Interface mutations in a minibinder against a bacterial histidine phosphatase family protein

The target was a bacterial protein of the histidine phosphatase family, or possibly one domain of it. The site comprised loops and short helical stretches, with exposed hydrophobic side chains bordered by charged ones.

Target sequence: MGQAMRRLILMRHGDAEASGPQGQGDRGRPLSRAGHGSALRLGQELRARGLSPDLILSSDATRAVETLEDVVRGGGFTGVPVKTLSILYLADPETVLDRCHEVADTVQTLLFIGHNPGWSDAASLLSGNPVGLDTAEAAILEKVGESWTGAISDPGLWRLKGIVP

Starting sequence of the 63-residue binder: DKEGKKAVPELYRVMKKAWLKEKKEEARRSGKPLKARSELYEEFFDIFRALMKKHGKDHLIDL

Here is the predicted structure of the unmutated complex.
């Protein structure tokens, strides 16, 4: 009858250029060529490990959106619902956790793309272990819970399965 | 190097928290609504980067 397990994949965007093409500030910085490649490979790795998401949430920063696009291409996640949200731009860990409260309980595996230090800090809070994400890395977190609200309310009880790739 | 990698994120967190607190107090005092969170984060990042650049440490920013 479906598992009561929730999987949260907290991914930092790929390597980004130091500035945007038209001086659009930090928000507009695109991925570097290497960043595109590593994001594509992360998507391939998620698929290969059986970690395909049911929902993808992302910051709306250019580098995050481009990471999202590369991950989707690499993993073949074209049918997966995607939302880009301005509130996630450089979000603090509490904002990341608050958004998880709103995830529908039909979602088992959530991919959540954003920025340091908030994403690393969220992974650390949830697992009770220090987590530091490099660009294009993702923390794989799992917890048994009947709802996202219930699962996210118990910080420190999520199992850190690893950092991918 | 290892100490720098810990110190910069910690400084970022501390300064961001203090800066956001000041912005909330400014909004309360002026009666104006607080800016959207994403705008506040973008403004703070610019301030933080300028500070790190002034001290020759902007290469340690890894956000």
């Amino acid at each position: 009858m479906g598992q009561a397990m929730r999987r949260l994949i907290l991914m930092r965007h790929g390597d980004a250029e130091a500035s945007g093409p038209q001086g659009q500030g930090d928000r507009g910085r695109p991925l570097s060529r290497a960043g595109h490649g590593s994001a594509l490979r992360l998507g391939q790795e998620l698929r290969a490990r059986g970690l395909s998401p049911d929902l993808i949430l992302s910051s709306d920063a250019t580098r995050a959106v481009e990471t999202l696009e590369d991950v989707v291409r690499g993993g073949g996640f074209t049918g997966v619902p995607v939302k880009t949200l301005s509130i996630l731009y450089l979000a603090d860990p509490e904002t990341v956790l608050d958004r998880c409260h709103e995830v529908a309980d039909t979602v088992q595996t959530l991919l959540f793309i954003g920025h340091n230090p908030g994403w690393s800090d969220a992974a650390s809070l949830l697992s009770g272990n220090p987590v530091g994400l490099d660009t294009a890395e993702a923390a794989i977190l799992e917890k048994v819970g009947e709802s996202w609200t219930g699962a996210i309310s118990d910080p420190g009880l999520w199992r850190l399965k690893g950092i991918v790739p | 190097d290892k100490e720098g990698k810990k110190a910069v994120p910690e400084l970022y967190r501390v300064m961001k928290k203090a800066w956001l607190k000041e912005k909330k107090e400014e909004a309360r005092r002026s009666g104006k609504p607080l800016k959207a969170r994403s705008e506040l984060y973008e403004e703070f990042f610019d301030i933080f980067r300028a500070l790190m650049k002034k001290h020759g440490k902007d290469h340690l920013i890894d956000l």

The binder's first helix lay against target L90, P117 and D121, its second against D26, R27 and the stretch from S86 to A91, and its C-terminal loop against R12, H13 and N116. Each step mutated the parent sequence, meaning the best design up to that point. All structures and effects on binding were computed, and none was tested experimentally.

Step 1 introduced Y12->Q in the first helix, where the tyrosine had rested against target P117. Predicted association was disfavored relative to the parent sequence. The variant could not be placed with confidence, so its contacts were unknown, but glutamine probably replaced the aromatic face on the proline poorly.

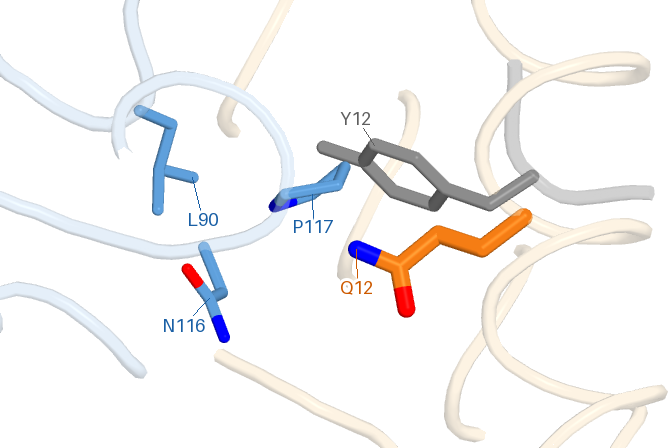
Y12->Q is shown with target L90, N116 and P117, with the old side chain in gray, the new one in orange and target residues in blue. Throughout, dashed lines are the polar contacts of just the one model drawn; the text counts only contacts that most of the models share.

Step 2 combined R13->W + E42->G. Binder R13, in the first helix, had touched target P117 and formed a salt bridge with D121, while binder E42, in the second, had paired with target R27 and touched Y89. With both mutations present, modeled binding appeared diminished. No reliable pose emerged, and the cost could not be assigned to either change.

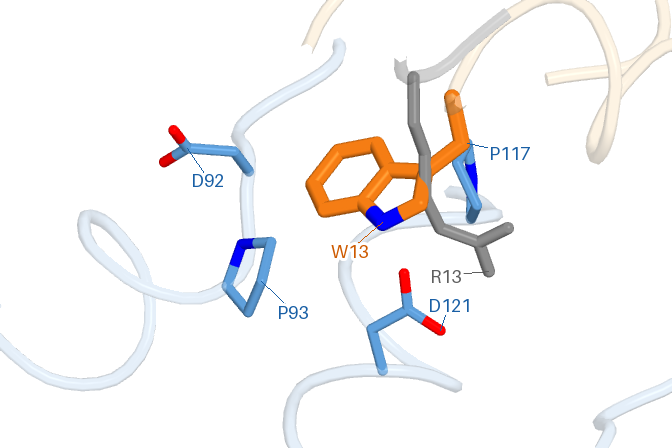
R13->W is shown with target D92, P93, P117 and D121.

Step 3 made Y41->N in the second helix, where the ring had covered target Y89, L90 and A91. A large predicted enhancement followed, and the variant became the parent sequence. The asparagine hydrogen-bonded to the backbone of target Y89 and still touched L90, while binder R37 gained a salt bridge with target D92. A short polar side chain may have let the helix settle better against this loop.

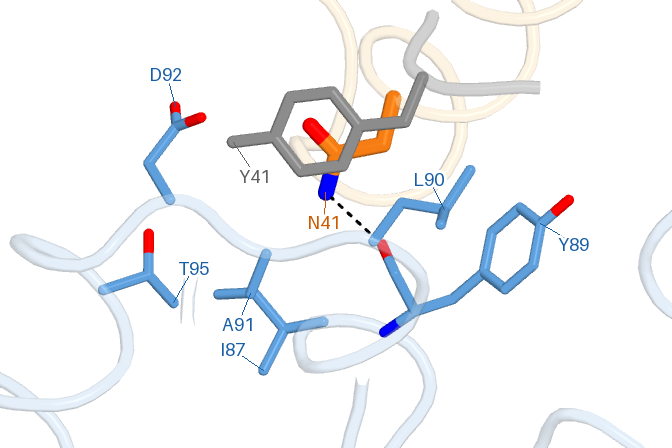
Y41->N is shown with target I87, Y89, L90, A91, D92 and T95.

Step 4 tested R13->H, replacing an arginine that lay on target P117 and D121 and paired with the latter's charge. Computed association was less favorable than for the parent sequence. The histidine only grazed those residues, presumably lacking the reach and the steady positive charge needed for the salt bridge.

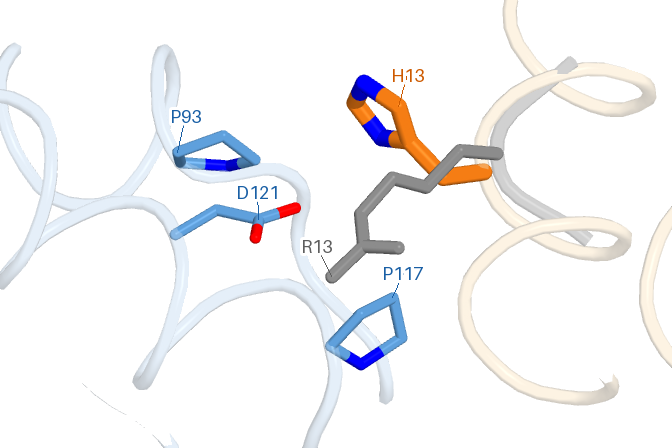
R13->H is shown with target P93, P117 and D121.

Step 5 placed D62->N in the C-terminal loop, where the aspartate had held target R12 through a backbone hydrogen bond and a salt bridge. Predicted binding appeared unaffected, and the parent sequence was retained. Only the backbone bond persisted, suggesting that the charge added little.

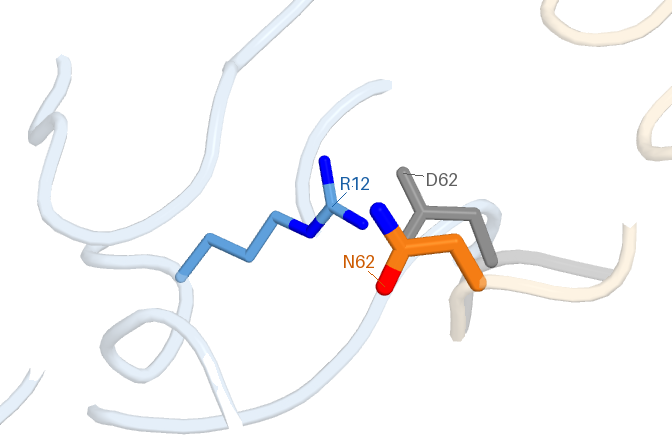
D62->N is shown with target R12.

Step 6 introduced S38->L in the second helix, where the serine had sat against target S86. The result was a severe predicted impairment. Leucine still contacted S86, but binder N41 lost its contact with target L90. The extra bulk may have pushed the helix away from the loop.

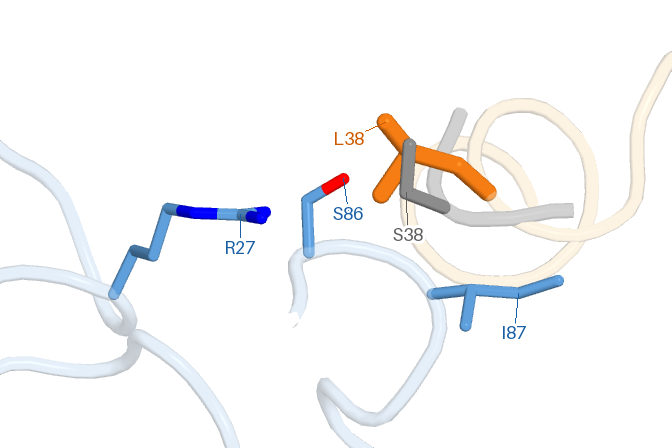
S38->L is shown with target R27, S86 and I87.

Step 7 made E42->Q, neutralizing the glutamate that paired with target R27 and leaned on Y89. Modeled association was on par with the parent sequence, which was kept. Glutamine preserved the Y89 contact without the salt bridge, so that ion pair was probably dispensable.

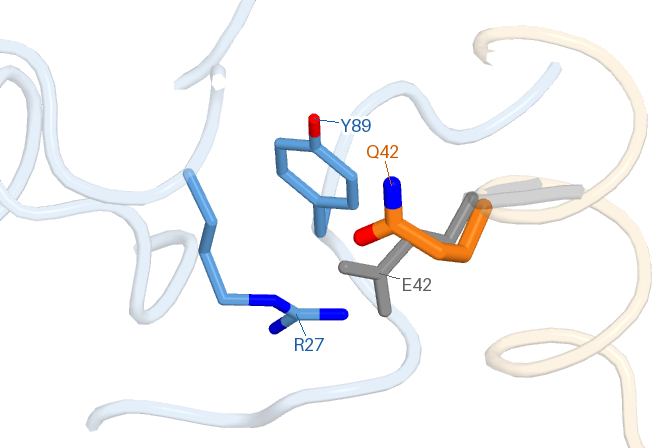
E42->Q is shown with target R27 and Y89.

Step 8 tested Y12->R at the tyrosine lying on target P117. In its presence, computed binding appeared greatly diminished. As with glutamine, no dependable pose was obtained. Both results were consistent with a preference for a flat ring over a flexible polar chain beside the proline.

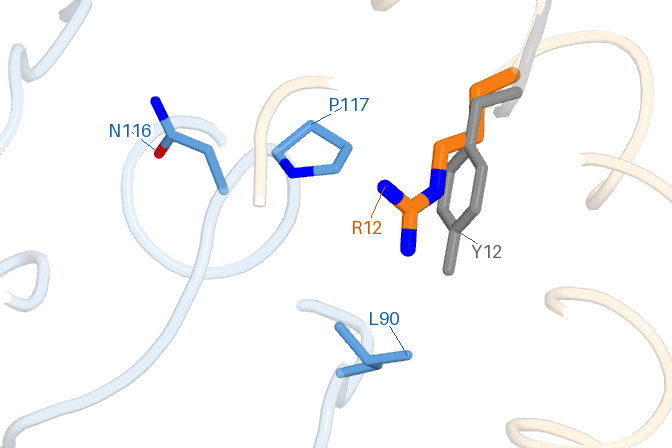
Y12->R is shown with target L90, N116 and P117.

Step 9 introduced F45->Y in the second helix, where the phenylalanine had contacted target D26 and L90. No net effect on binding was predicted, and the mutation was not carried forward. Tyrosine kept both contacts and added a hydrogen bond to D26, whose benefit may have been offset by stripping water from the two polar groups.

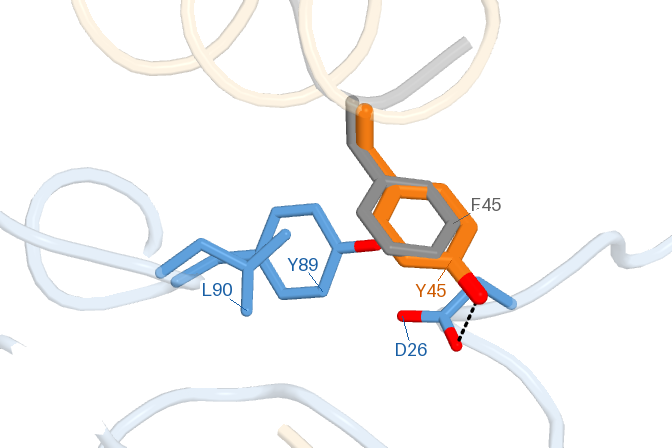
F45->Y is shown with target D26, Y89 and L90.

Step 10 made P9->E in the first helix, where the proline had no persistent contact with the target. Predicted association was strongly favored, and this variant became the parent sequence. The glutamate hydrogen-bonded to target N116 and lay against N116 and P117. Elsewhere, binder K2 gained a salt bridge with target D134, binder S38 eased off target S86, and binder D62 came near the like charge of target D15. The added contacts, perhaps helped by a more regular helix without proline, seemed to outweigh those costs.

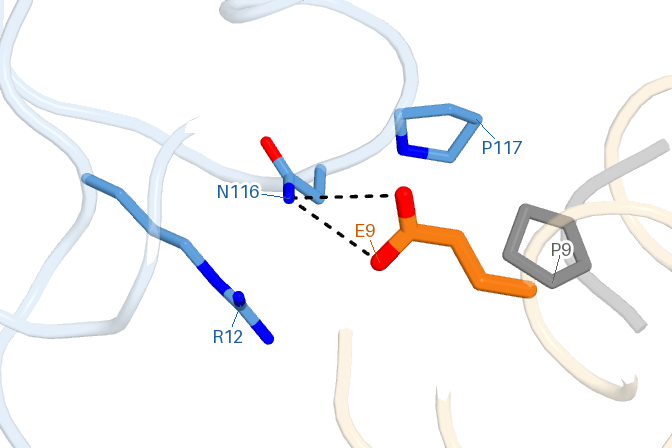
P9->E is shown with target R12, N116 and P117.

Step 11 tested F45->H at the ring adjoining target D26 and L90. Modeled binding appeared unchanged, and phenylalanine was kept. Histidine reached the same two residues, suggesting that rings of differing polarity could fill this position.

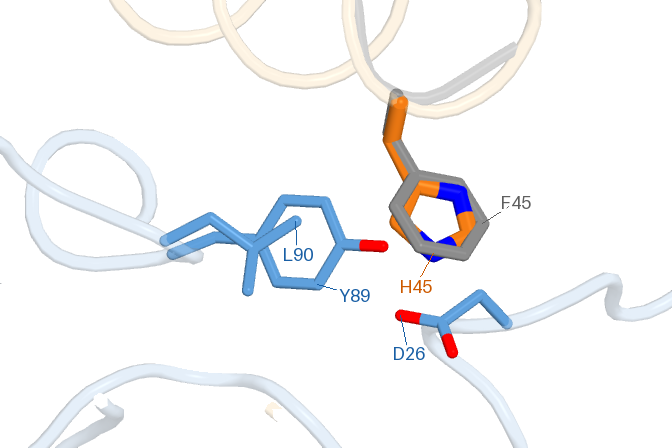
F45->H is shown with target D26, Y89 and L90.

Step 12 introduced K16->Y in the first helix. The lysine had hydrogen-bonded to the backbone of target L90 and formed a salt bridge with D92. No net change in predicted binding followed, so the parent sequence stood. Tyrosine rested on D92 instead, and binder R37 gained a salt bridge with target E94, plausibly an even exchange.

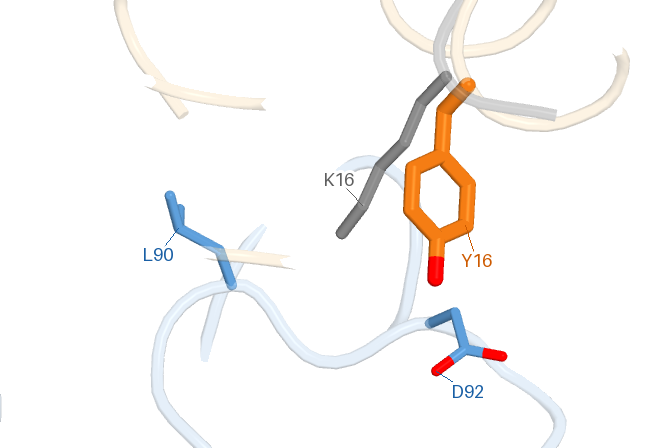
K16->Y is shown with target L90 and D92.

Step 13 made L63->G at the binder's C-terminus. The leucine had nestled against target L90 and N116, with its backbone hydrogen-bonded to target H13 and N116. Computed association was strongly disfavored relative to the parent sequence. Glycine kept those bonds and added one to target R12, and binder N41 gained one to the target L90 backbone. However, the side-chain packing vanished, binder E9 left target P117, and binder D62 lost its backbone bond to target R12. The new hydrogen bonds apparently could not replace a hydrophobic anchor.

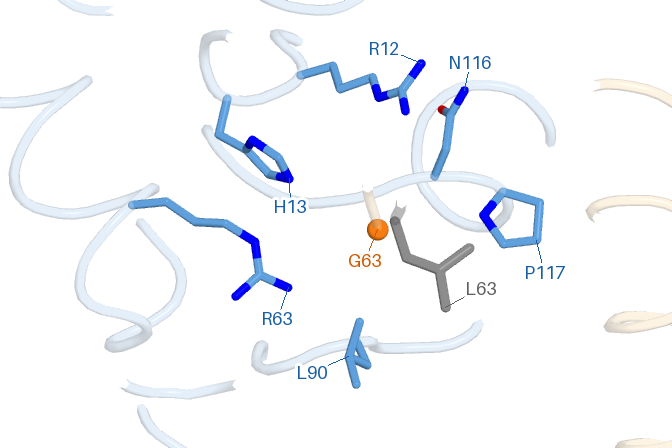
L63->G is shown with target R12, H13, R63, L90, N116 and P117.

Step 14 tested S38->A, at a serine that by then only brushed target S86 and I87. Predicted binding appeared unaffected, and serine was retained. Alanine made equally faint contact. Taken with the leucine variant, this suggested that small size mattered more than the hydroxyl.

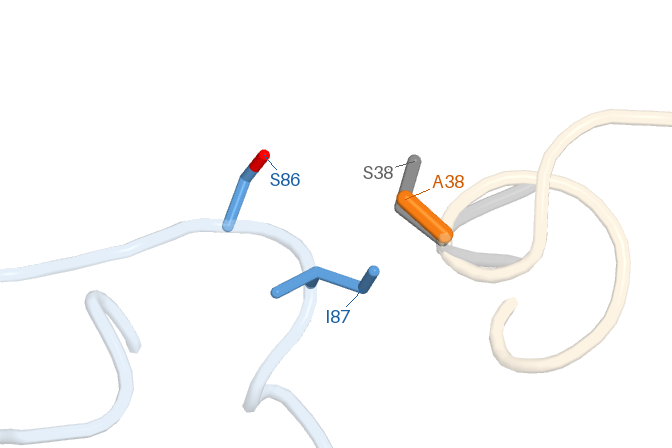
S38->A is shown with target S86 and I87.

Step 15 introduced R37->W in the second helix, where the arginine lay along target I87. The modeled consequence for binding was neutral, and the parent sequence was kept. Tryptophan also contacted I87, so its ring probably did much the same work as the arginine's aliphatic stem.

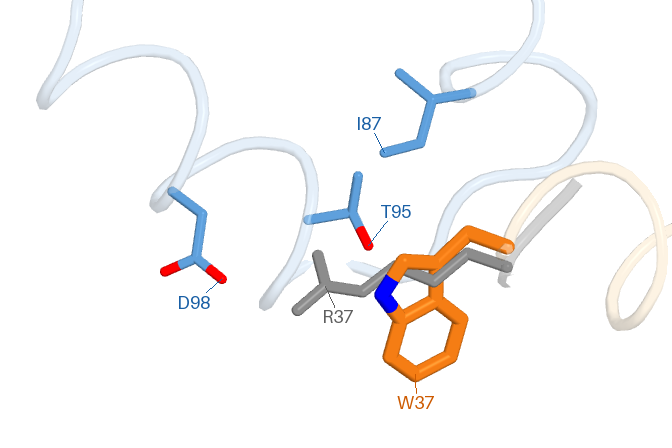
R37->W is shown with target I87, T95 and D98.

Step 16 combined K16->Y + E42->V. The lysine had engaged target D92 and the L90 backbone, and the glutamate had paired with target R27 and touched Y89. Predicted association was favored over the parent sequence, and both mutations were kept. Binder Y16 rested on target D92 and binder V42 on target Y89. Binder R37 gained contact with target D92 and a salt bridge with E94, while binder N41 hydrogen-bonded to target D92. Because K16->Y alone had been neutral, nonpolar packing by valine may have supplied the gain, but valine was not tested alone and the two may have cooperated.

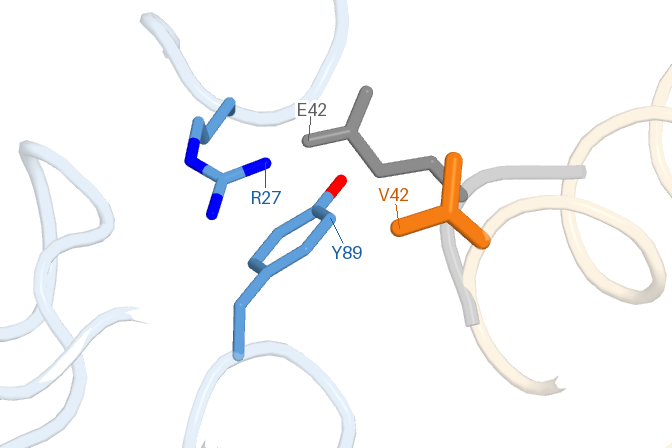
E42->V is shown with target R27 and Y89.

The best design carried P9->E + K16->Y + Y41->N + E42->V. It had a confidently modeled interface and was predicted to bind far better than the starting design.

Final sequence: DKEGKKAVEELYRVMYKAWLKEKKEEARRSGKPLKARSELNVEFFDIFRALMKKHGKDHLIDL

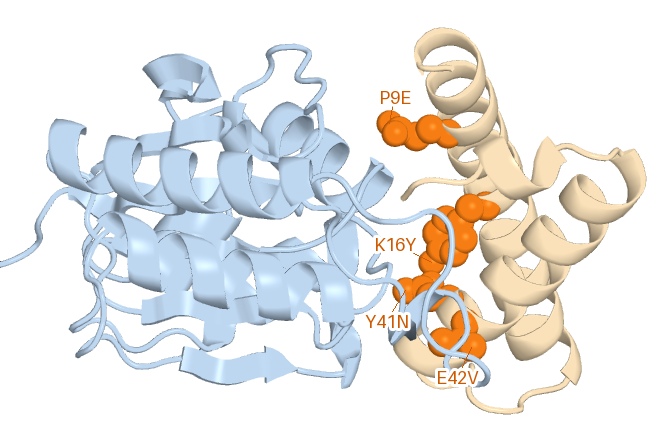
The whole final complex is shown with the target in pale blue, the binder in pale orange and side chains that differ from the start as orange spheres.

Overall, the predictions favored a binder that gripped target L90, N116 and P117 and made polar contacts around them. On the binder's first helix, that meant glutamate at position 9 for target N116 (and, in the final model, R12), tyrosine at 12 against P117, and arginine at 13 reaching D121. On the second helix, they favored asparagine over tyrosine at 41, facing the target's Y89 to D92 loop, a small residue at 38, and valine at 42 when accompanied by tyrosine at 16 on the first helix. Leucine at 63 appeared to anchor the tail. Binder position 45 accepted each ring tried, 37 accepted tryptophan, and neither 42 nor 62 needed a negative charge. The changes to avoid, by these predictions, were flexible polar side chains at 12, a shorter and weakly charged one at 13, bulk at 38 and removal of the side chain at 63.